The starting design is an antibody Fv that sits against thioredoxin from Bacillales, with its heavy chain mostly on a helical patch and its light chain on the neighbouring strands and loops.

Starting design: VH: QVQLVQSGAEVKKPGASVKVSCKASGYTFTYSNMNWMRQAPGQGLEWMGWILVVLRRRKYADKFQGRVTFTLDTSISTAYMELSRLRSDDTAVYYCARMIVREEYYLDYWGQGTLVTVSS VL: DVVMTQSPLSLPVTLGQPASISCRSSQSVDPSDPTNFFHWYLQKPGQSPQLLIYKVSNRFSGVPDRFSGSGSGTDFTLKISRVEAEDVGVYYCMQDRKGRNTFGQGTKLEIK

Target: MKELQENELESIKDDVYLLYLYTPFCGTCQLAAKMLSVAEEMLPGVAFYKNNVNYSPVFAKAFQIESVPCFLLFKDGKLVEKGYAFRSVSYLYELIKQKTSETSSM

Here is the predicted structure of the unmutated complex.
């Protein structure tokens, strides 16, 4: 996952992306990052980014980030999922696929 | 308590540009996606696009792509819409309206409107 | 682009009688897609538009319960169970699909 600072978030041009929020001293964040790295390989249509939330206070307030690890899933300029539960790689894969599918109603 | 206050009416000649301001108060400006609409005299509402304030990400309606620019001054909680190469059929009331980014994606508060008249 | 077609465009109604406004989209506004939304707005004479119904059927704060919304897919309806004088204005449907918004042409409601 590519690291982005708060001032670099505006450079995201992808229509579909996941933003992983973490801190360096978060015990569960390493496992969450590993799960997301595997999900990233399984979802080539979704761009994955990470951000150290300690350096993104304006963004964290706007999206009401209450804890880390956290992921935000954006599609077409909208927040379609904010998740604090990572559970498993298969859970993340199915959730992200469901929320970003162009034809989910089929 | 939430207010969107727009700049005053403008009269422009064809080929000029106009920049309409929309000053927000009563909420945290970075929580919003600011939308712009217009309404020609006696006509319906037309969506022009939005700017997601915290990310500065923009989307323009195809009709206005290449002629419209959305900008921000977050230090004064103000959004701007600039429309270039004006034509007489750009005569309209221009509205800003906010959309809160986290939830229902509806336009809950609208500015009072800014009349832009384009005439020779 | 998604085209939203409202019917009727002019709606004269007797006070106390029901009214119904139809909105049809050229493409499905499927609620199973989390980026798809459908709303109704009212523009009273001389005023800016105001939100009336959000996400098809939810009344916005302060909207009387005589207003109701329904529909799915391509067909949506706004109903007023008993029209009052304060309901005069132009009603607009709006769809939001993939972050691109489109208004219907508007329905002008007037008292006969």
């Amino acid at each position: 996952m590519k690291e982005l600072q708060e001032n670099e978030l505006e450079s995201i041009k992808d229509d579909v992306y996941l933003l992983y929020l973490y801190t360096p001293f978060c015990g569960t964040c390493q496992l969450a990052a590993k799960m997301l790295s595997v999900a990233e390989e399984m979802l080539p249509g979704v761009a994955f980014y990470k951000n150290n939330v300690n350096y993104s206070p304006v963004f964290a307030k706007a999206f009401q980030i209450e804890s880390v690890p956290c992921f935000l899933l954006f599609k077409d300029g909208k927040l379609v999922e904010k998740g604090y539960a990572f559970r498993s790689v298969s859970y993340l894969y199915e959730l992200i696929k469901q929320k970003t599918s162009e034809t989910s109603s089929m | 308590q939430v207010q969107l206050v727009q700049s005053g009416a403008e009269v422009k000649k064809p080929g000029a540009s106009v920049k309409v301001s929309c000053k927000a108060s009563g909420y945290t400006f970075t929580y919003s996606n600011m939308n712009w609409m217009r309404q020609a005299p006696g006509q319906g509402l037309e969506w022009m696009g939005w700017i997601l304030v915290v990310l500065r990400r923009r989307k323009y309606a195809d009709k206005f792509q290449g002629r419209v620019t959305f900008t921000l001054d977050t230090s004064i909680s103000t959004a701007y819409m600039e429309l270039s190469r004006l034509r007489s059929d750009d005569t309209a009331v221009y509205y800003c309206a906010r959309m809160i980014v986290r939830e229902e994606y509806y336009l809950d508060y609208w500015g009072q409107g800014t009349l832009v008249t384009v005439s020779s | 682009d998604v085209v939203m077609t409202q019917s009727p465009l002019s709606l004269p109604v007797t006070l106390g009688q029901p009214a119904s406004i139809s909105c049809r989209s050229s493409q499905s506004v499927d609620p199973s897609d989390p980026t798809n939304f459908f709303h109704w707005y009212l523009q009273k004479p001389g005023q800016s538009p105001q939100l009336l119904i959000y996400k098809v059927s939810n009344r916005f704060s302060g909207v009387p319960d005589r207003f109701s919304g329904s529909g799915s897919g391509t067909d949506f309806t706004l109903k007023i169970s008993r029209v009052e004088a304060e309901d005069v204005g132009v009603y607009y449907c709006m769809q939001d699909r993939k972050g691109r918004n489109t208004f219907g042409q508007g329905t002008k409601l007037e008292i006969k």

Binder residues carry H: or L: for the heavy or light chain, and target residues have no prefix. Numbering is sequential along each chain. Every structure and change in binding described here is predicted, not measured.

At the outset, H:V54 and H:L55 cover a hydrophobic patch that includes L9, F59 and F63, while H:R57 reaches the loop from I12 to D15. CDR-H3 spans from F63 to K78, a lysine that also meets L:T35, L:F37 and L:D96.

Problem: What do H:V54->M in CDR-H2 and L:K98->N in CDR-L3 do together?

Solution: The modelled interface deteriorates sharply, leaving no reliable pose. The valine sits against V58, F59, A62 and F63, where methionine may be too long, and asparagine lacks the charge for the lysine's salt bridge with E102. Either replacement could be responsible.

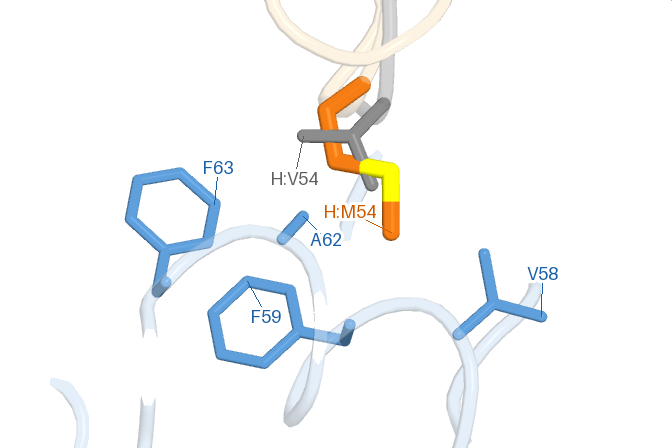
H:V54->M beside V58, F59, A62 and F63, with the old side chain gray, the new one orange and target residues blue. These views use one predicted model apiece and draw its polar contacts as dashes; a bond that most other predictions lack is treated as absent in the text.

Problem: How does the design fare with H:R102->W in CDR-H3 and L:T35->V in CDR-L1?

Solution: It is far inferior by the score, and its placement is uncertain. The arginine hydrogen-bonds to Q64 and the backbone of A62, while the threonine lies against K75 and K78. A bulky indole or the loss of a hydroxyl among charged neighbours could explain the decline.

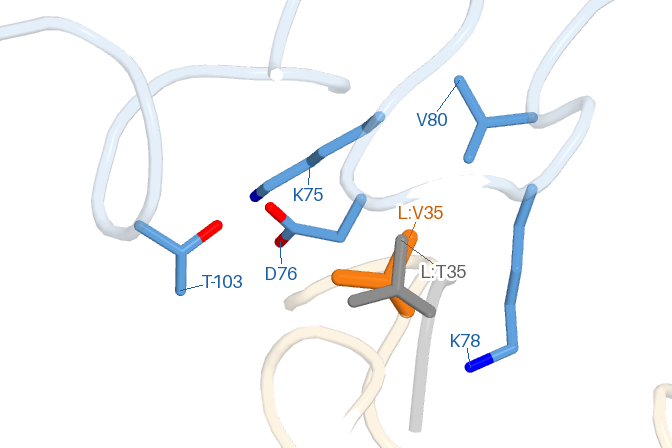
L:T35->V near K75, D76 and K78.

Problem: What follows from H:L55->F alone, in CDR-H2?

Solution: The modelled interface deteriorates greatly, and no dependable pose emerges. Leucine nestles against L9 and F59. Since phenylalanine is also hydrophobic, the likely obstacle is its larger, flatter shape.

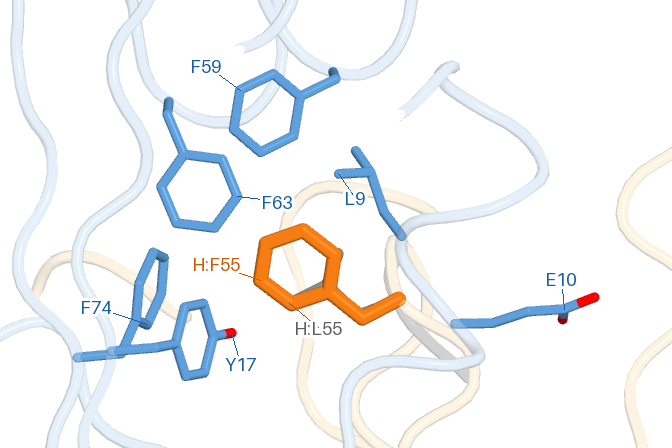
H:L55->F among L9, Y17, F59, F63 and F74.

Problem: What happens with H:V101->F and H:R102->M in CDR-H3?

Solution: The modelled interface improves, and both replacements carry forward. H:F101 keeps the contact with F63 and adds A62. H:M102 gives up the arginine's hydrogen bonds but stays against F63 and Q64 and reaches L79. Broader nonpolar packing by the pair plausibly outweighs those bonds and the contacts that H:T30 and H:V54 lose with V58.

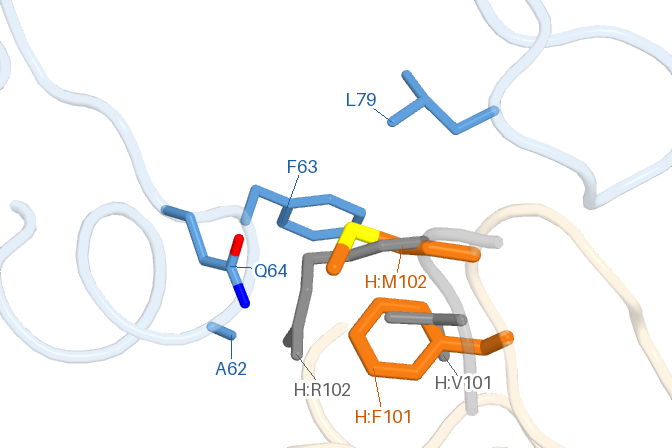
H:V101->F and H:R102->M with A62, F63, Q64 and L79.

Problem: What is the effect of H:Y31->R in CDR-H1?

Solution: Superior by the score, this becomes the best design so far. Tyrosine rests on K61 and A62, whereas arginine keeps A62 and hydrogen-bonds to Q64, perhaps supplying the donor removed in the previous step. Other contacts shift too: L:D30 gains a hydrogen bond to T103, and H:R57 loses its salt bridge with D15.

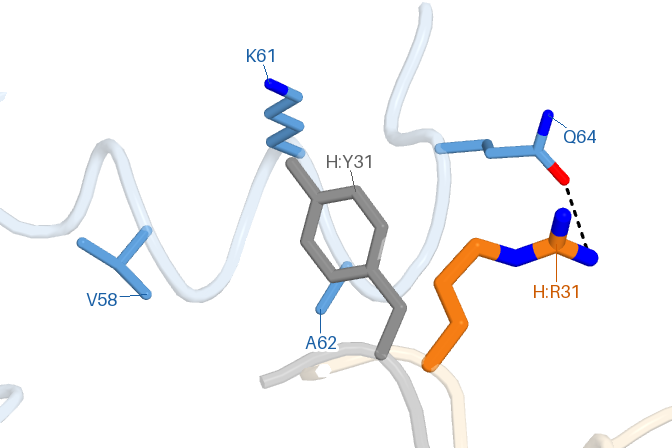
H:Y31->R near K61, A62 and Q64.

Problem: Where do H:R57->K in CDR-H2 and H:Y105->T in CDR-H3 lead?

Solution: The result is far inferior by the score. Arginine hydrogen-bonds to the backbone of I12, K13 and D14, which lysine only grazes. Threonine hardly reaches K78 and lacks the tyrosine's bond to the L79 backbone. Both sites lose contact, so the blame cannot be divided.

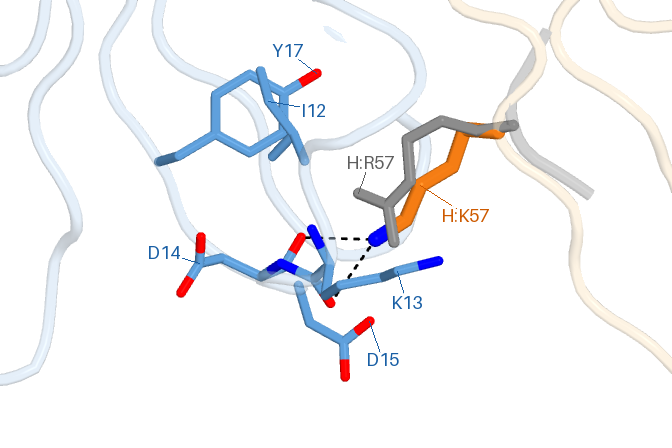
H:R57->K beside I12, K13, D14 and D15.

Problem: How does H:M102->L in CDR-H3 compare?

Solution: The modelled interface is essentially unchanged, so methionine stays. In the best design so far it leans on L79, while leucine meets F63 and Q64 instead, apparently an even exchange of packing.

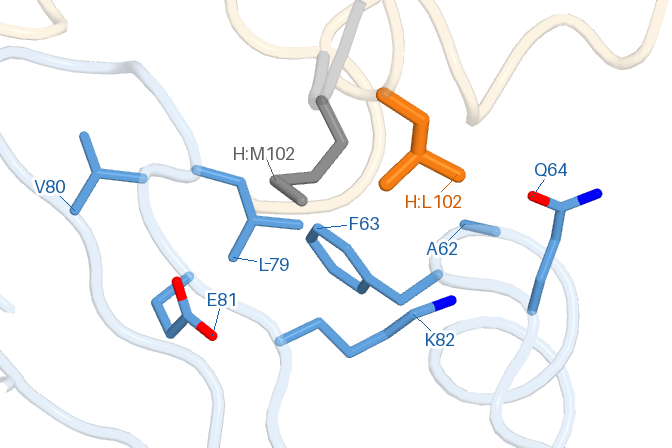
H:M102->L with F63, Q64 and L79.

Problem: What comes of H:Y105->E in CDR-H3 with L:P34->F in CDR-L1?

Solution: The modelled interface deteriorates severely, with no trustworthy pose. Glutamate might pair with K78, but it removes the ring lying against that lysine. Phenylalanine replaces a proline that touches V80 and K99 and may hold its loop in shape. Either loss could matter.

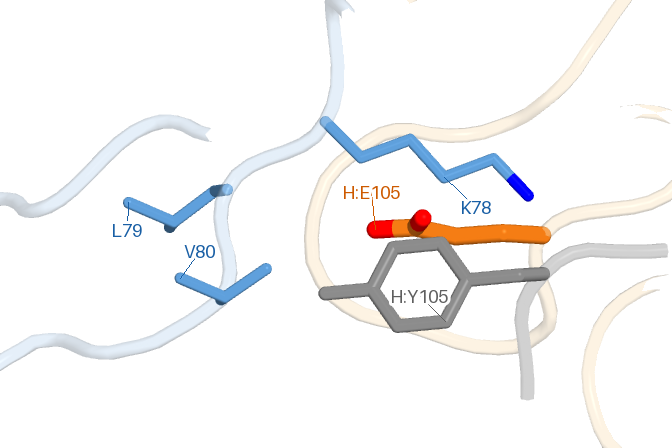
H:Y105->E near K78, L79 and V80.

Problem: What does H:R56->K in CDR-H2 do?

Solution: The two designs are about level by the score, and arginine is retained. Both side chains lie against E10, suggesting that either long, positive residue serves. Next door, H:R57 trades its bond to the I12 backbone for a salt bridge with D15.

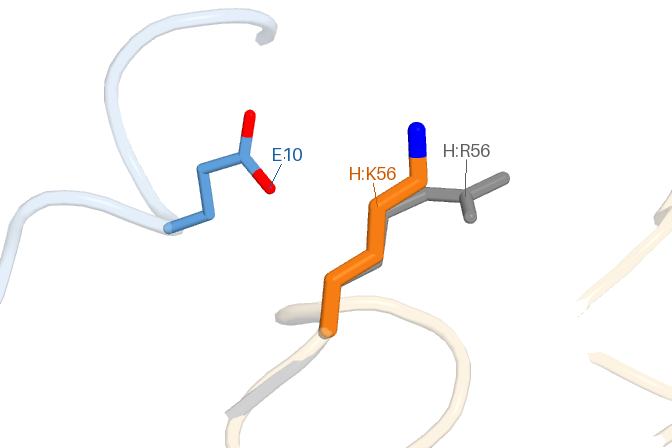
H:R56->K beside E10.

Problem: How does H:R57->Y in CDR-H2 turn out?

Solution: It is inferior by the score. Tyrosine settles on D76 and G77, abandoning the backbone of I12, K13 and D14. A new salt bridge between H:R56 and E10 does not compensate, which suggests that this target loop favors arginine's spread of hydrogen-bond donors.

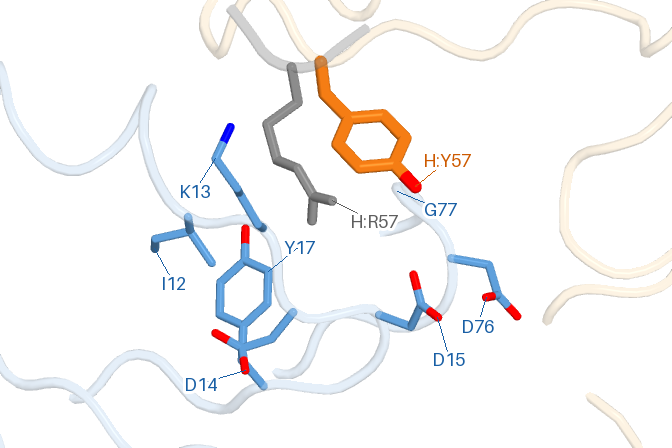
H:R57->Y with I12, K13, D14, D76 and G77.

Problem: What results from H:N33->Q in CDR-H1 and H:Y105->F in CDR-H3?

Solution: The modelled interface improves, and both join the best design so far. Asparagine only brushes G77, but glutamine, a methylene longer, hydrogen-bonds to its backbone. Phenylalanine stays against K78 without the tyrosine's bond to L79, so the hydroxyl appears dispensable here. New packing elsewhere includes H:L52 on F74 and H:T28 on K61. Neither replacement can be credited alone.

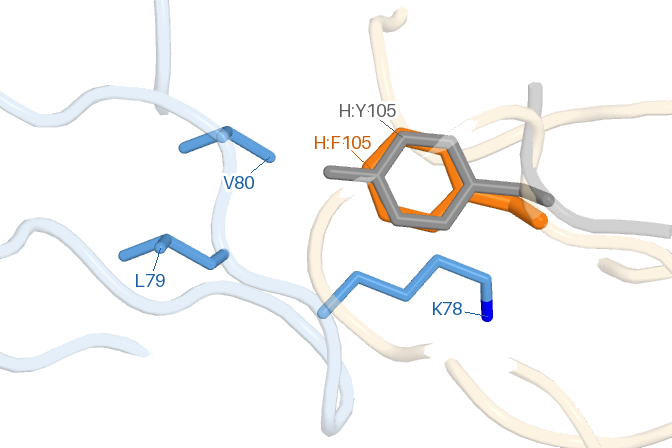
H:Y105->F near K78, L79 and V80.

Problem: What happens with H:W50->V in CDR-H2?

Solution: This step is far inferior by the score and yields no credible pose. Tryptophan lies over G77, where the absence of a side chain lets a flat ring approach the backbone. Valine is probably too small to fill that space.

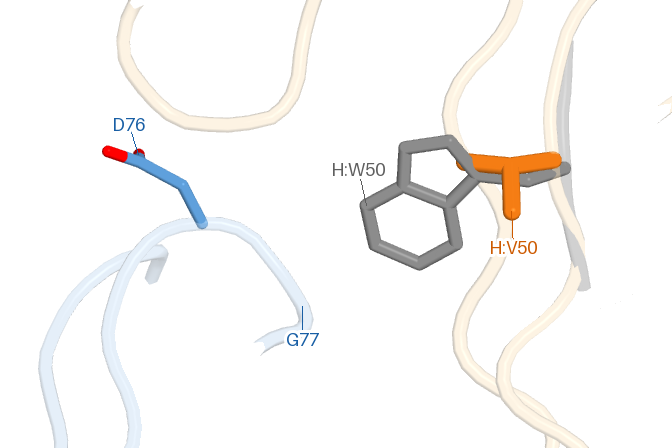
H:W50->V laid onto the earlier design's pose, beside D76 and G77.

Problem: What if H:R56->K in CDR-H2 is combined with L:G99->D in CDR-L3?

Solution: The modelled interface deteriorates steeply, and the binder cannot be placed with confidence. The lysine beside E10 makes little difference in an earlier step, so suspicion falls on the aspartate. L:G99 skirts D76 and K78, where an acidic side chain could repel D76 or crowd the loop.

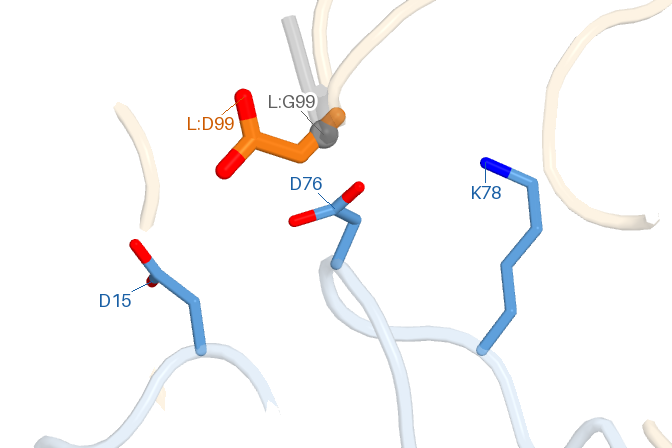
L:G99->D with D15, D76 and K78.

Problem: How do H:Q33->K in CDR-H1 and H:M99->Y in CDR-H3 fare?

Solution: By the score the pair is far inferior, with no reliable pose. Glutamine bonds to the G77 backbone, and methionine lies against K78. A positive charge near that lysine may be unwelcome, or a rigid ring may not fit where methionine does.

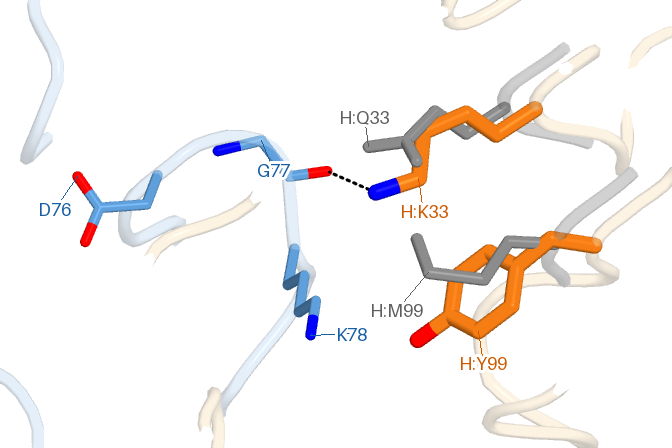
H:Q33->K and H:M99->Y near D76, G77 and K78.

Problem: What is the effect of H:T30->R in CDR-H1 with L:F37->Y in CDR-L1?

Solution: The modelled interface deteriorates greatly. Yet the new residues keep the old partners, V58 and K78 respectively. H:L55 loses contact with Y17 and F63, and H:T28 with K61, but the contacts do not clearly explain so large a decline.

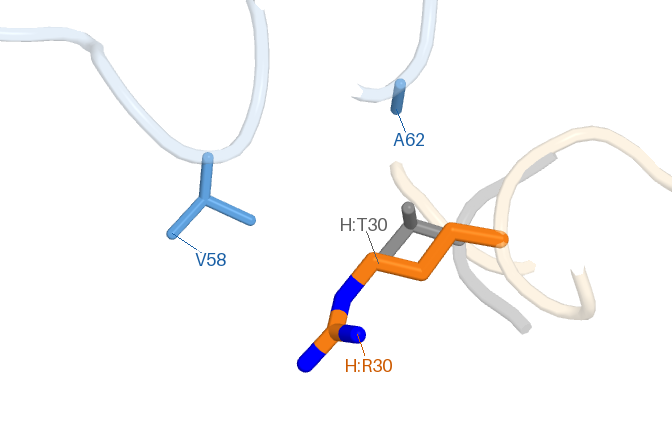
H:T30->R beside V58 and A62.

Problem: What follows from L:T35->S in CDR-L1?

Solution: The variant is inferior by the score. Serine preserves the hydrogen bonds to K75 and D76 but no longer touches K78, and some heavy-chain packing also slips. Threonine's methyl group therefore seems to contribute alongside its hydroxyl.

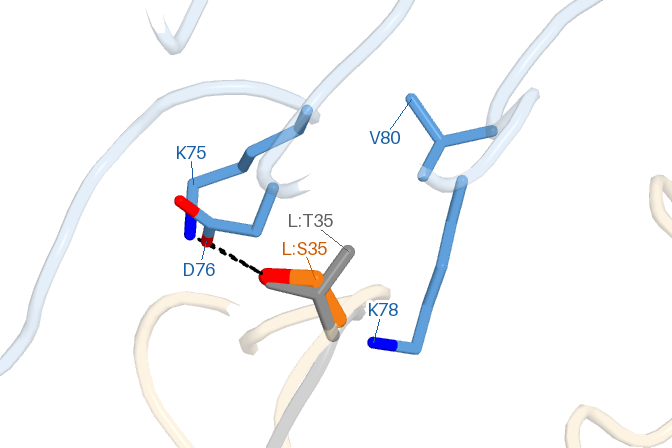
L:T35->S with K75, D76 and K78.

The best design overall carries H:Y31->R, H:N33->Q, H:V101->F, H:R102->M and H:Y105->F. It is far superior to the start by the score, and its interface is confidently predicted.

Final design: VH: QVQLVQSGAEVKKPGASVKVSCKASGYTFTRSQMNWMRQAPGQGLEWMGWILVVLRRRKYADKFQGRVTFTLDTSISTAYMELSRLRSDDTAVYYCARMIFMEEFYLDYWGQGTLVTVSS VL: DVVMTQSPLSLPVTLGQPASISCRSSQSVDPSDPTNFFHWYLQKPGQSPQLLIYKVSNRFSGVPDRFSGSGSGTDFTLKISRVEAEDVGVYYCMQDRKGRNTFGQGTKLEIK

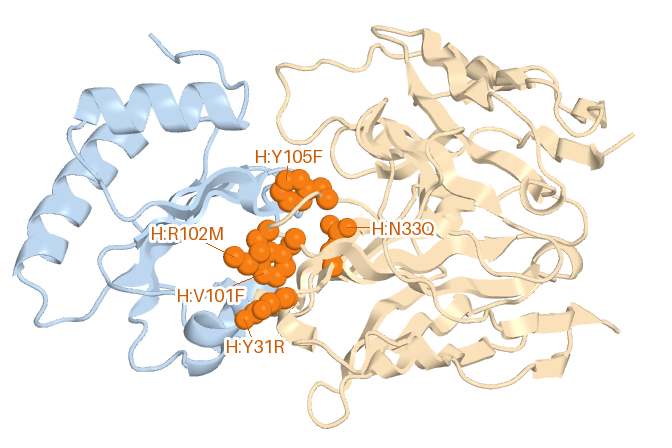
The final complex, with the target pale blue, the binder pale orange and side chains that differ from the start as orange spheres.

Against this target, the predictions favor nonpolar cover over F59, F63, F74 and L79: compact aliphatic residues at H:54 and H:55, and phenylalanine at H:101 paired with methionine or leucine at H:102. Around G77 and K78 they favor tryptophan at H:50, an aromatic ring at H:105 and threonine at L:35, with L:D96 supplying a countercharge. Hydrogen-bond donors suit the exposed target backbone, namely arginine at H:57 for I12 to D14 and probably glutamine at H:33 for G77. Arginine is also preferred at H:31, beside Q64, while H:56 accepts arginine or lysine.

The predictions disfavor phenylalanine at H:55, smaller residues at H:50 or L:35, and giving up the arginine at H:57. Less certainly, they also argue against an acidic residue at L:99, next to D76.